# Fitting a minibinder to an acetyltransferase domain

This site poses a mixed chemical problem: a binder must cover aromatic and aliphatic side chains while accommodating the charges and backbone hydrogen-bonding groups among them. The target is an N-acetyltransferase domain-containing protein from Gammaproteobacteria. All structures and binding effects here are computed, with no experimental measurements behind them.

Target sequence: MTNSTSTSTSTSTSTSTSTSTANLASYSALKQGDAIAFHDILTIRLIQPSDLNDIITMLGDDKVNQYLFFAPADESLYQGFFGPIIENTQEAINNGVWPDSPTFIIRDQDGRYMGMTAITQVMFCSGNHEIGYQLPAYAWGQGIATEACQLMTNLGFNELGSHKITANCYGANVGSYKTLEKCGYQLEGRQKDYYKLEQGFDDKVYYGMTAEEHLAQH

Starting 70-residue minibinder: MEMPTPSEENKEYARDVARVIFGNPEEFKRLFAEEFRKLPGMSAEEAKERGKQLVDDIRDEFMFLLLNGQ

Backbone model:
Amino acid sequence: MTNSTSTSTSTSTSTSTSTSTANLASYSALKQGDAIAFHDILTIRLIQPSDLNDIITMLGDDKVNQYLFFAPADESLYQGFFGPIIENTQEAINNGVWPDSPTFIIRDQDGRYMGMTAITQVMFCSGNHEIGYQLPAYAWGQGIATEACQLMTNLGFNELGSHKITANCYGANVGSYKTLEKCGYQLEGRQKDYYKLEQGFDDKVYYGMTAEEHLAQH
Amino acid sequence: MEMPTPSEENKEYARDVARVIFGNPEEFKRLFAEEFRKLPGMSAEEAKERGKQLVDDIRDEFMFLLLNGQ
């Protein structure tokens, strides 16, 4: 036993093991609204009302929001946007089911906000899910996004009945699409000059994974 | 700037759209339900559920305007 506050964190030696071998117990805990071990010393759980202020603070950071469409914005907009997600999540927990749009919050061992990740169904395409994540700037470059991507991928195929998962990003966002490639996603398309920037344009790149591809990798 | 940044015009429009829709989501659920009720064979209960689902689906599409993979 280590003698630090991170005594439990020194036992995260089975990062890949906890991700792959404890899936049933981990999914049951997440579904109940409980936190599970995530990426060494971090935890992840479904969104709660107490998370909203941290999300708003992240979206108010110019390092983050300059790449986003409706950020920054006032608190009342975000209350109207996230409020129903939080309420639906609490109801799903109480009913013992996954929420319709599972949204997860990542925190360190001191409770510091480390990011948000989500998986939602593609409109009109039941069983086709989309994933995404957004971290505050101080959480970048630590491998957190890769583990968030992997967890959402496994959740989608193992718990949500996904037959396909997709993710999109800017063509210039090398970090994002390299994360998807590390998680086993394949490039499926590129739309030239999709995004209008302040100067010039950028592509939109489309990555995907099917249930058959996921099974073959595990 | 090397990283992609949406034009300020498009960001402001996105804020306006999100402010209108998600600042009063109950009103849009009601308005959509009214229109669904006009479809042949649509019950009031079905129309209400479709209105809720449509607003939730739009919210899900907008979520990924806030999740940029970084």

Each variant is made from, and compared with, the current lead, initially the starting design. Residues belong to the binder unless marked as the target's.

## The helices and their flanking loops

Does the variant with A18→T, R59→E and L65→M improve binding?

No, a large regression is predicted. In helix 2, R59 lies against target F81, P84 and I85 and hydrogen-bonds to the target F81 backbone. Glutamate cannot donate that bond and also loses target P84. M65 drops a backbone bond to target F69, while T18 adds contact with target F81. The mutations' separate effects are unresolved.

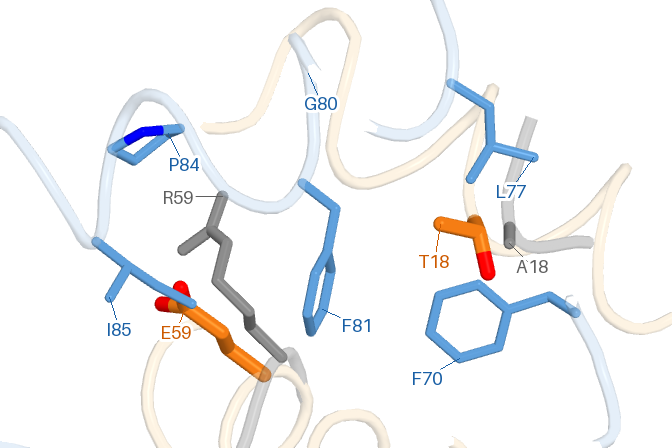
R59→E and A18→T near target F70, L77, F81 and P84, with old side chains gray, new ones orange and target residues blue. Dashes in these pictures mark polar contacts in a single prediction; a bond that most other predictions lack is treated as absent in the text.

How would binding shift with P6→Q, F62→V and F64→E?

It is predicted to weaken. F64 rests on target T120, E130, I131 and G132. Glutamate gives up most of that packing and, although it bonds to target N168, may be repelled by target E130. Q6 leaves target Y67 and F69, whereas V62 keeps its aromatic partners.

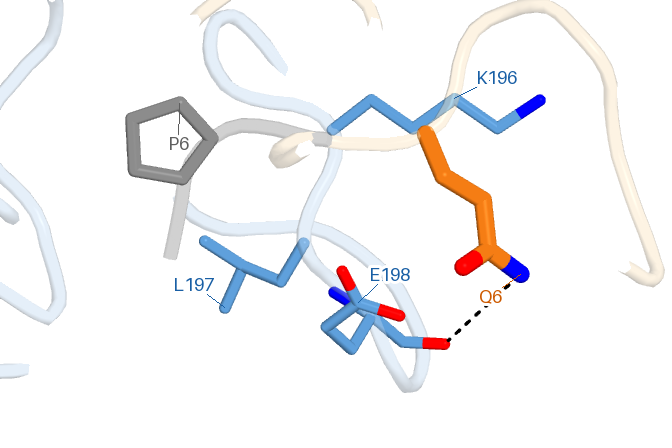
P6→Q near target K196, L197 and E198, with the old binder overlaid on the new pose.

Do E2→R, P6→D and G69→L affect binding at all?

Yes, predicted binding weakens greatly. The binder cannot be placed reliably, so no new contacts explain this. G69 normally pairs its backbone with target Y133, where leucine might not fit, and aspartate may poorly suit P6's aromatic neighbours.

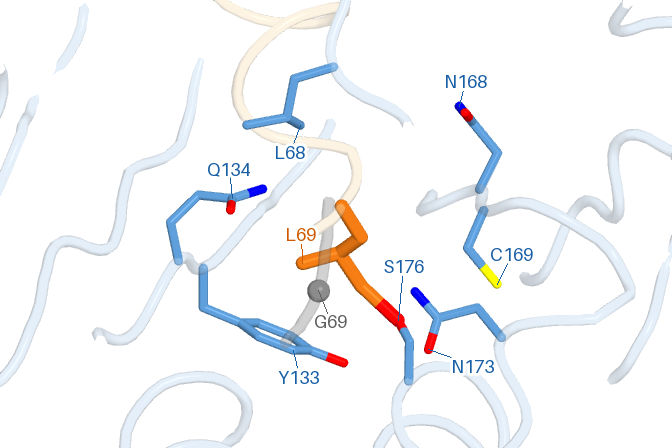
G69→L near target Y133, Q134 and N173.

Is the variant with A18→H, F22→Y and D57→K an improvement?

No, it is computed to be far worse, again without a dependable binding geometry. In the current lead, A18 meets target F70 and L77, F22 meets target F81, and D57 meets target M123. Crowding along helix 1 is possible but unconfirmed.

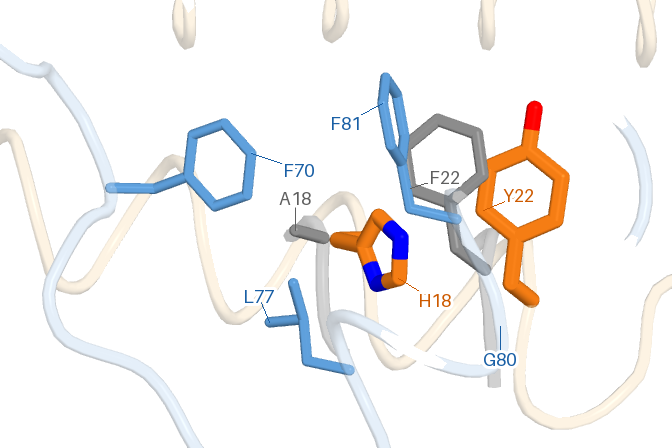
A18→H and F22→Y near target F70, L77 and F81.

What would happen to binding with R15→Q, A18→P and F64→Y?

It is expected to weaken. P18 loses target L77, and proline, lacking an amide hydrogen, may disturb helix 1. Y64 trades target T120 and G132 for hydrogen bonds to target N168, and Q15 bonds to the target P72 backbone. The added bonds apparently do not compensate.

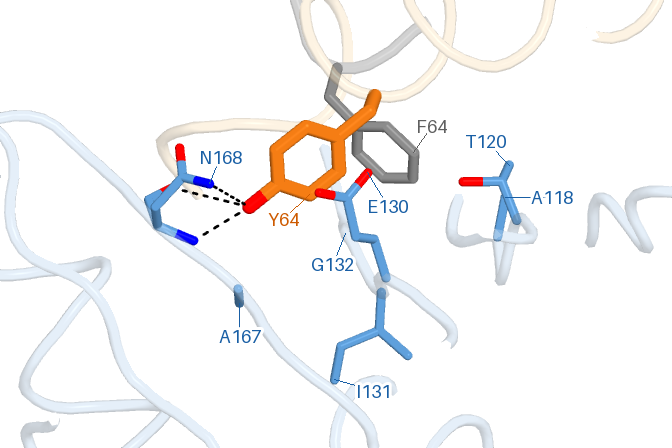
F64→Y near target T120, E130, G132 and N168.

Do A18→L, F22→I and Q70→N make any difference?

Yes, they weaken modelled binding. L18 reaches target F81, but I22 leaves that ring for target L77 and G80. The terminal N70 loses the backbone bonds Q70 makes to target Q134, L135 and W140. K11 and R59 also lose hydrogen bonds, so the cost may be spread out.

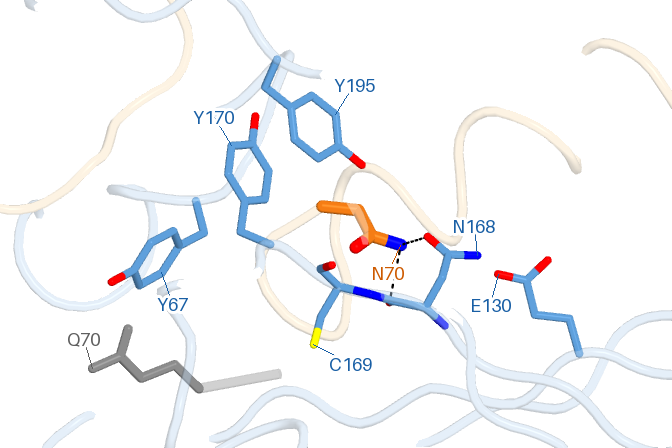
Q70→N near target N168, C169 and Y170, with the old binder overlaid on the new pose.

Does the variant with S7→M, L67→F and G69→H bind better?

No, predicted binding is about the same. M7 lies along target K196, L197 and E198, and the larger F67 adds target A118 and Q134. The backbone bonds from S7 to target K196 and from G69 to target Y133 disappear, perhaps cancelling the packing gains.

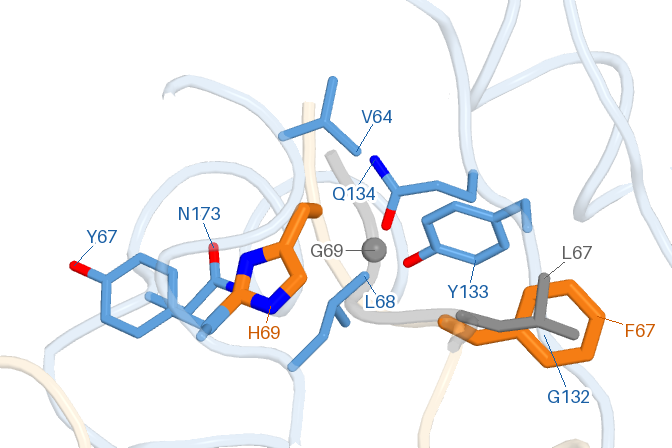
L67→F and G69→H near target G132, Y133 and Q134.

How would binding respond to R59→E, E61→V and Q70→N?

It is predicted to weaken sharply. E59 again loses target P84 and the bond to target F81, while neither V61 nor N70 holds a stable contact. Both variants containing E59 fare very poorly and bring D56 near the like-charged target D100, suggesting that more acid is unwelcome here.

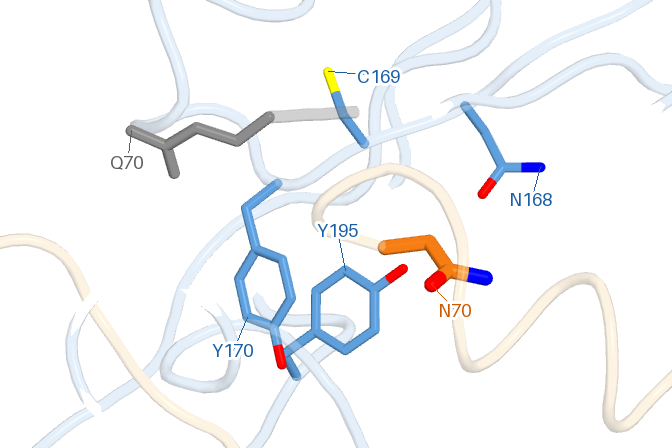
Q70→N near target N168, Y170 and Y195, with the old binder overlaid on the new pose.

## The N-terminal loop and helix 2

Do T5→V, P25→A and E49→R do anything to binding?

Yes, they strengthen predicted binding, and all three enter the current lead. T5 touches target Q66, whereas V5 rests on target Y67 and pairs its backbone with target E198. Valine favors extended backbones, which may help. Neither A25 nor R49 has a lasting target contact, making V5 the likeliest contributor, though it is not tested alone.

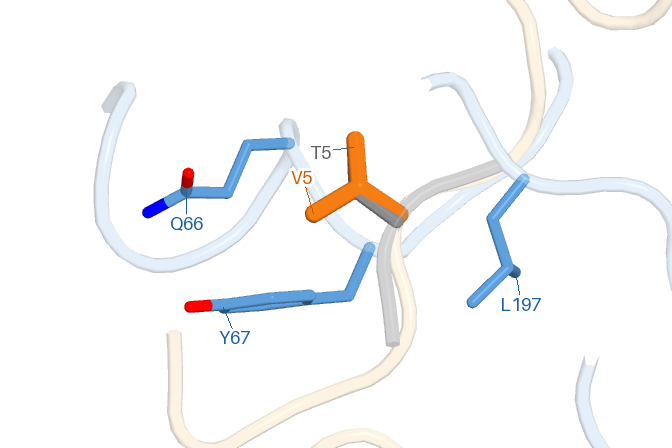
T5→V near target Q66, Y67 and L197.

Does adding P6→V, S7→L and N10→D represent an improvement?

Yes, an improvement is predicted, and this variant becomes the current lead. V6 keeps target Y67 and F69 and gains a backbone bond to target Q66, plausibly using the amide hydrogen that proline lacks. L7 exchanges serine's backbone bond for packing along target K196, L197 and E198. D10 only grazes target K196, while M3 and V5 gain bonds to target Q199. The loop as a whole appears better seated.

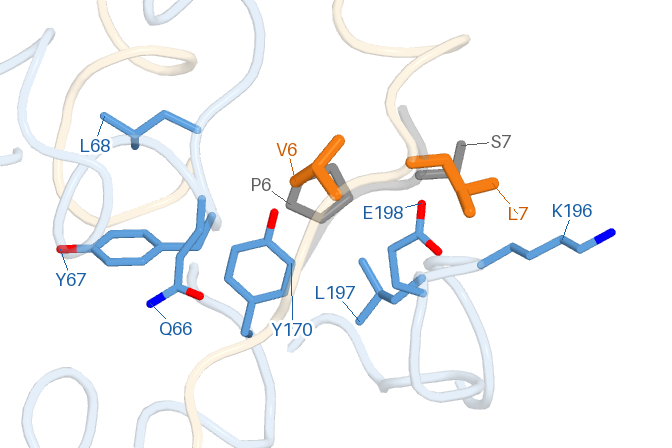
P6→V and S7→L near target Q66, Y67, K196 and E198.

How would binding shift with G51→A, Q53→R and E61→V?

It would probably not shift, by the prediction, and the current lead stays. E61 now touches target M123 and bonds to its backbone. Valine does neither, suggesting that this contact is dispensable. A51 stays clear of the target, and R53 only brushes target Q121.

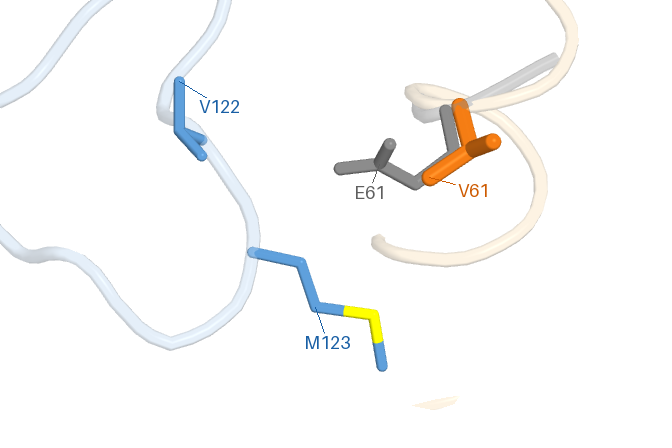
E61→V near target V122 and M123.

Do M3→R, P4→V and L66→Y alter binding?

Yes, computed binding falls steeply. M3 and P4 together cover target Y67, Y170, N173 and L197, and both replacements disengage. Y66 keeps target F70, F81 and F82 but loses target L59, and its hydroxyl may suit this oily patch poorly. Either region could be responsible.

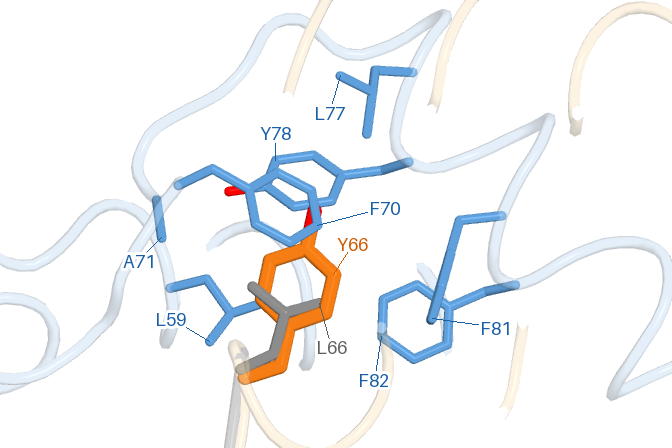
L66→Y near target L59, F70, F81 and F82.

Is the variant with L7→G, D10→E and F64→L a better binder?

No, a regression is predicted. Glycine removes the side chain lying along target K196, L197 and E198, and L64 retains only target E130 of the ring's partners. E10 remains peripheral, so lost packing is the likely explanation.

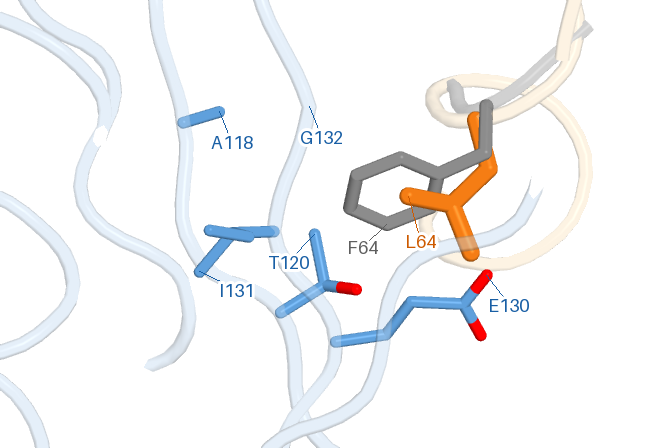
F64→L near target T120, E130, I131 and G132.

## The helical face and the chain ends

What would D57→P, R59→L and L67→I do to binding?

They are expected to weaken it greatly. L59 loses arginine's hydrogen bond and scarcely reaches target F81. P57 still meets target M123 but may distort helix 2. I67, branched nearer the backbone, swaps target M116 for target A118 and Q134.

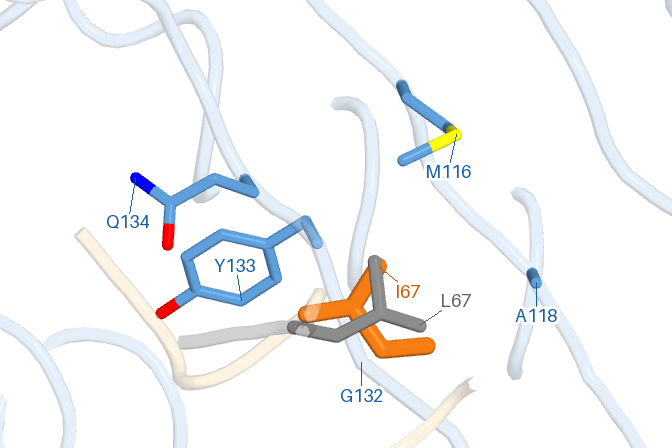
L67→I near target M116, A118 and Y133.

Do R19→S, L65→V and Q70→R have any effect?

Yes, modelled binding weakens. The short S19 largely withdraws from target L77, and V65 keeps its packing but loses the backbone bond to target F69. Q70 has no stable contact in the current lead. Arginine reaches target F69 but sits near target K204, where repulsion is plausible.

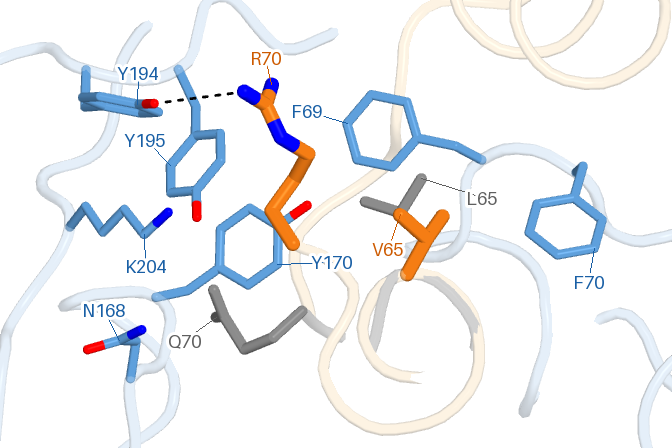
Q70→R and L65→V near target F69, F70 and K204.

Does the variant with A18→F, F64→Y and Q70→E improve on the current lead?

No, a large regression is computed. F18 adds target A73, Y78 and F81, Y64 again abandons target T120 and G132 for target N168, and E70 makes only glancing contact. L65 loses its backbone bond and E61 approaches the acidic target E130, so the extra bulk may displace helix 2.

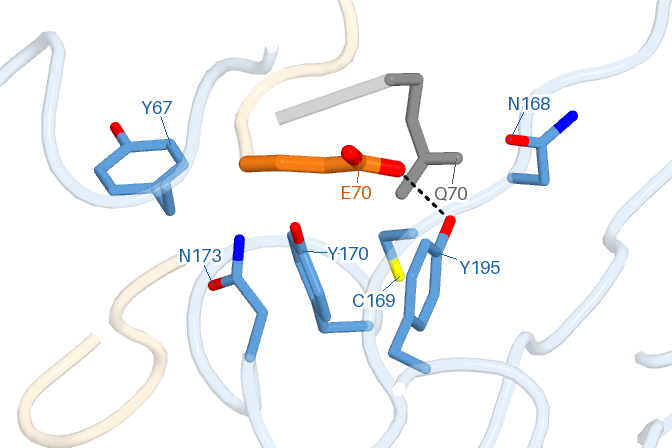
Q70→E near target N168, C169 and N173, with the old binder overlaid on the new pose.

How would binding change with M3→N, P4→T and E8→T?

It would likely weaken, according to the prediction. T8 gains hydrogen bonds to target E198, but the polar N3 and T4 give up packing on target Y67, Y170 and L197. This again suggests a role for the nonpolar M3 and P4 pair.

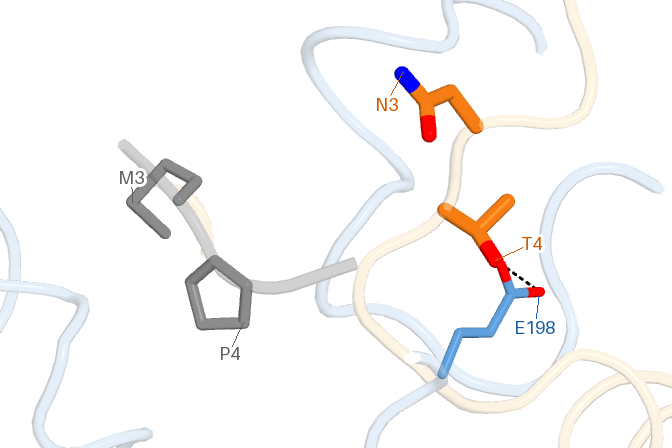
P4→T and M3→N with target E198, with the old binder overlaid on the new pose.

Do L7→V, L65→D and Q70→E matter for binding?

Yes, they weaken predicted binding. V7 keeps leucine's partners, and E70 reaches target W140. D65 bonds to the backbones of target F69 and F70 but no longer packs against the latter. Placing a charge beside those rings may be costly, as may V5's lost hold on target Q199.

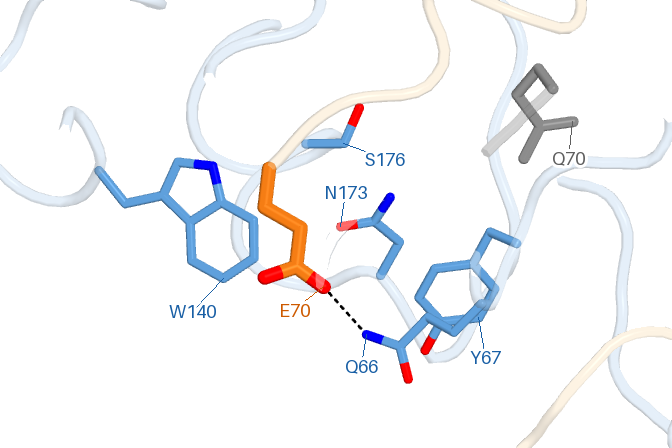
Q70→E near target W140, N173 and S176, with the old binder overlaid on the new pose.

## The whole interface

The best design carries T5→V, P6→V, S7→L, N10→D, P25→A and E49→R. Its interface is confidently modelled, and it is predicted to bind far better than the start.

Final sequence: MEMPVVLEEDKEYARDVARVIFGNAEEFKRLFAEEFRKLPGMSAEEAKRRGKQLVDDIRDEFMFLLLNGQ

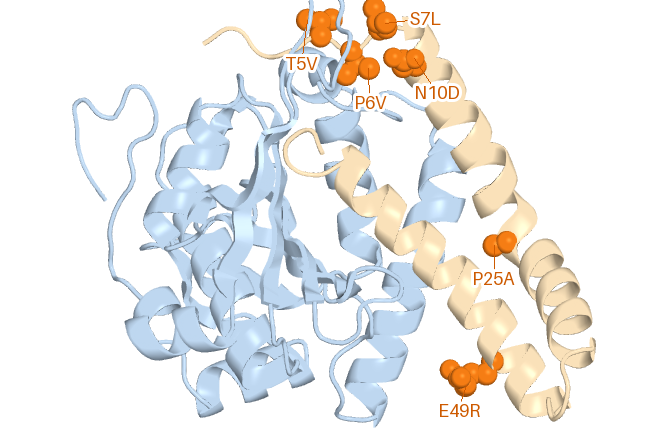
The final complex, with the target pale blue, the binder pale orange and side chains that differ from the start as orange spheres.

Because mutations come in groups, preferences at single positions are inferences. The predictions favor a nonpolar N-terminal loop, with M3, P4, V5, V6 and L7 covering target Y67, F69, Y170 and L197 while its backbone bonds to target Q66, E198 and Q199.

Against the aromatic patch of target F69, F70, F81 and F82, they favor a small A18 and hydrophobic F22, F62, M63, L65 and L66. The long hydrogen-bond donors K11 and R59 reach the target backbone, F64 supplies a plain aromatic ring beside target T120 and G132, and L67 and N68 hold target Y133 through packing and a backbone bond, respectively.

The predictions disfavor variants with acids at binder positions 59, 64 or 65, new prolines within the helices, larger side chains at 18, or replacement of the M3 and P4 pair. Extra contacts alone do not assure better predicted binding.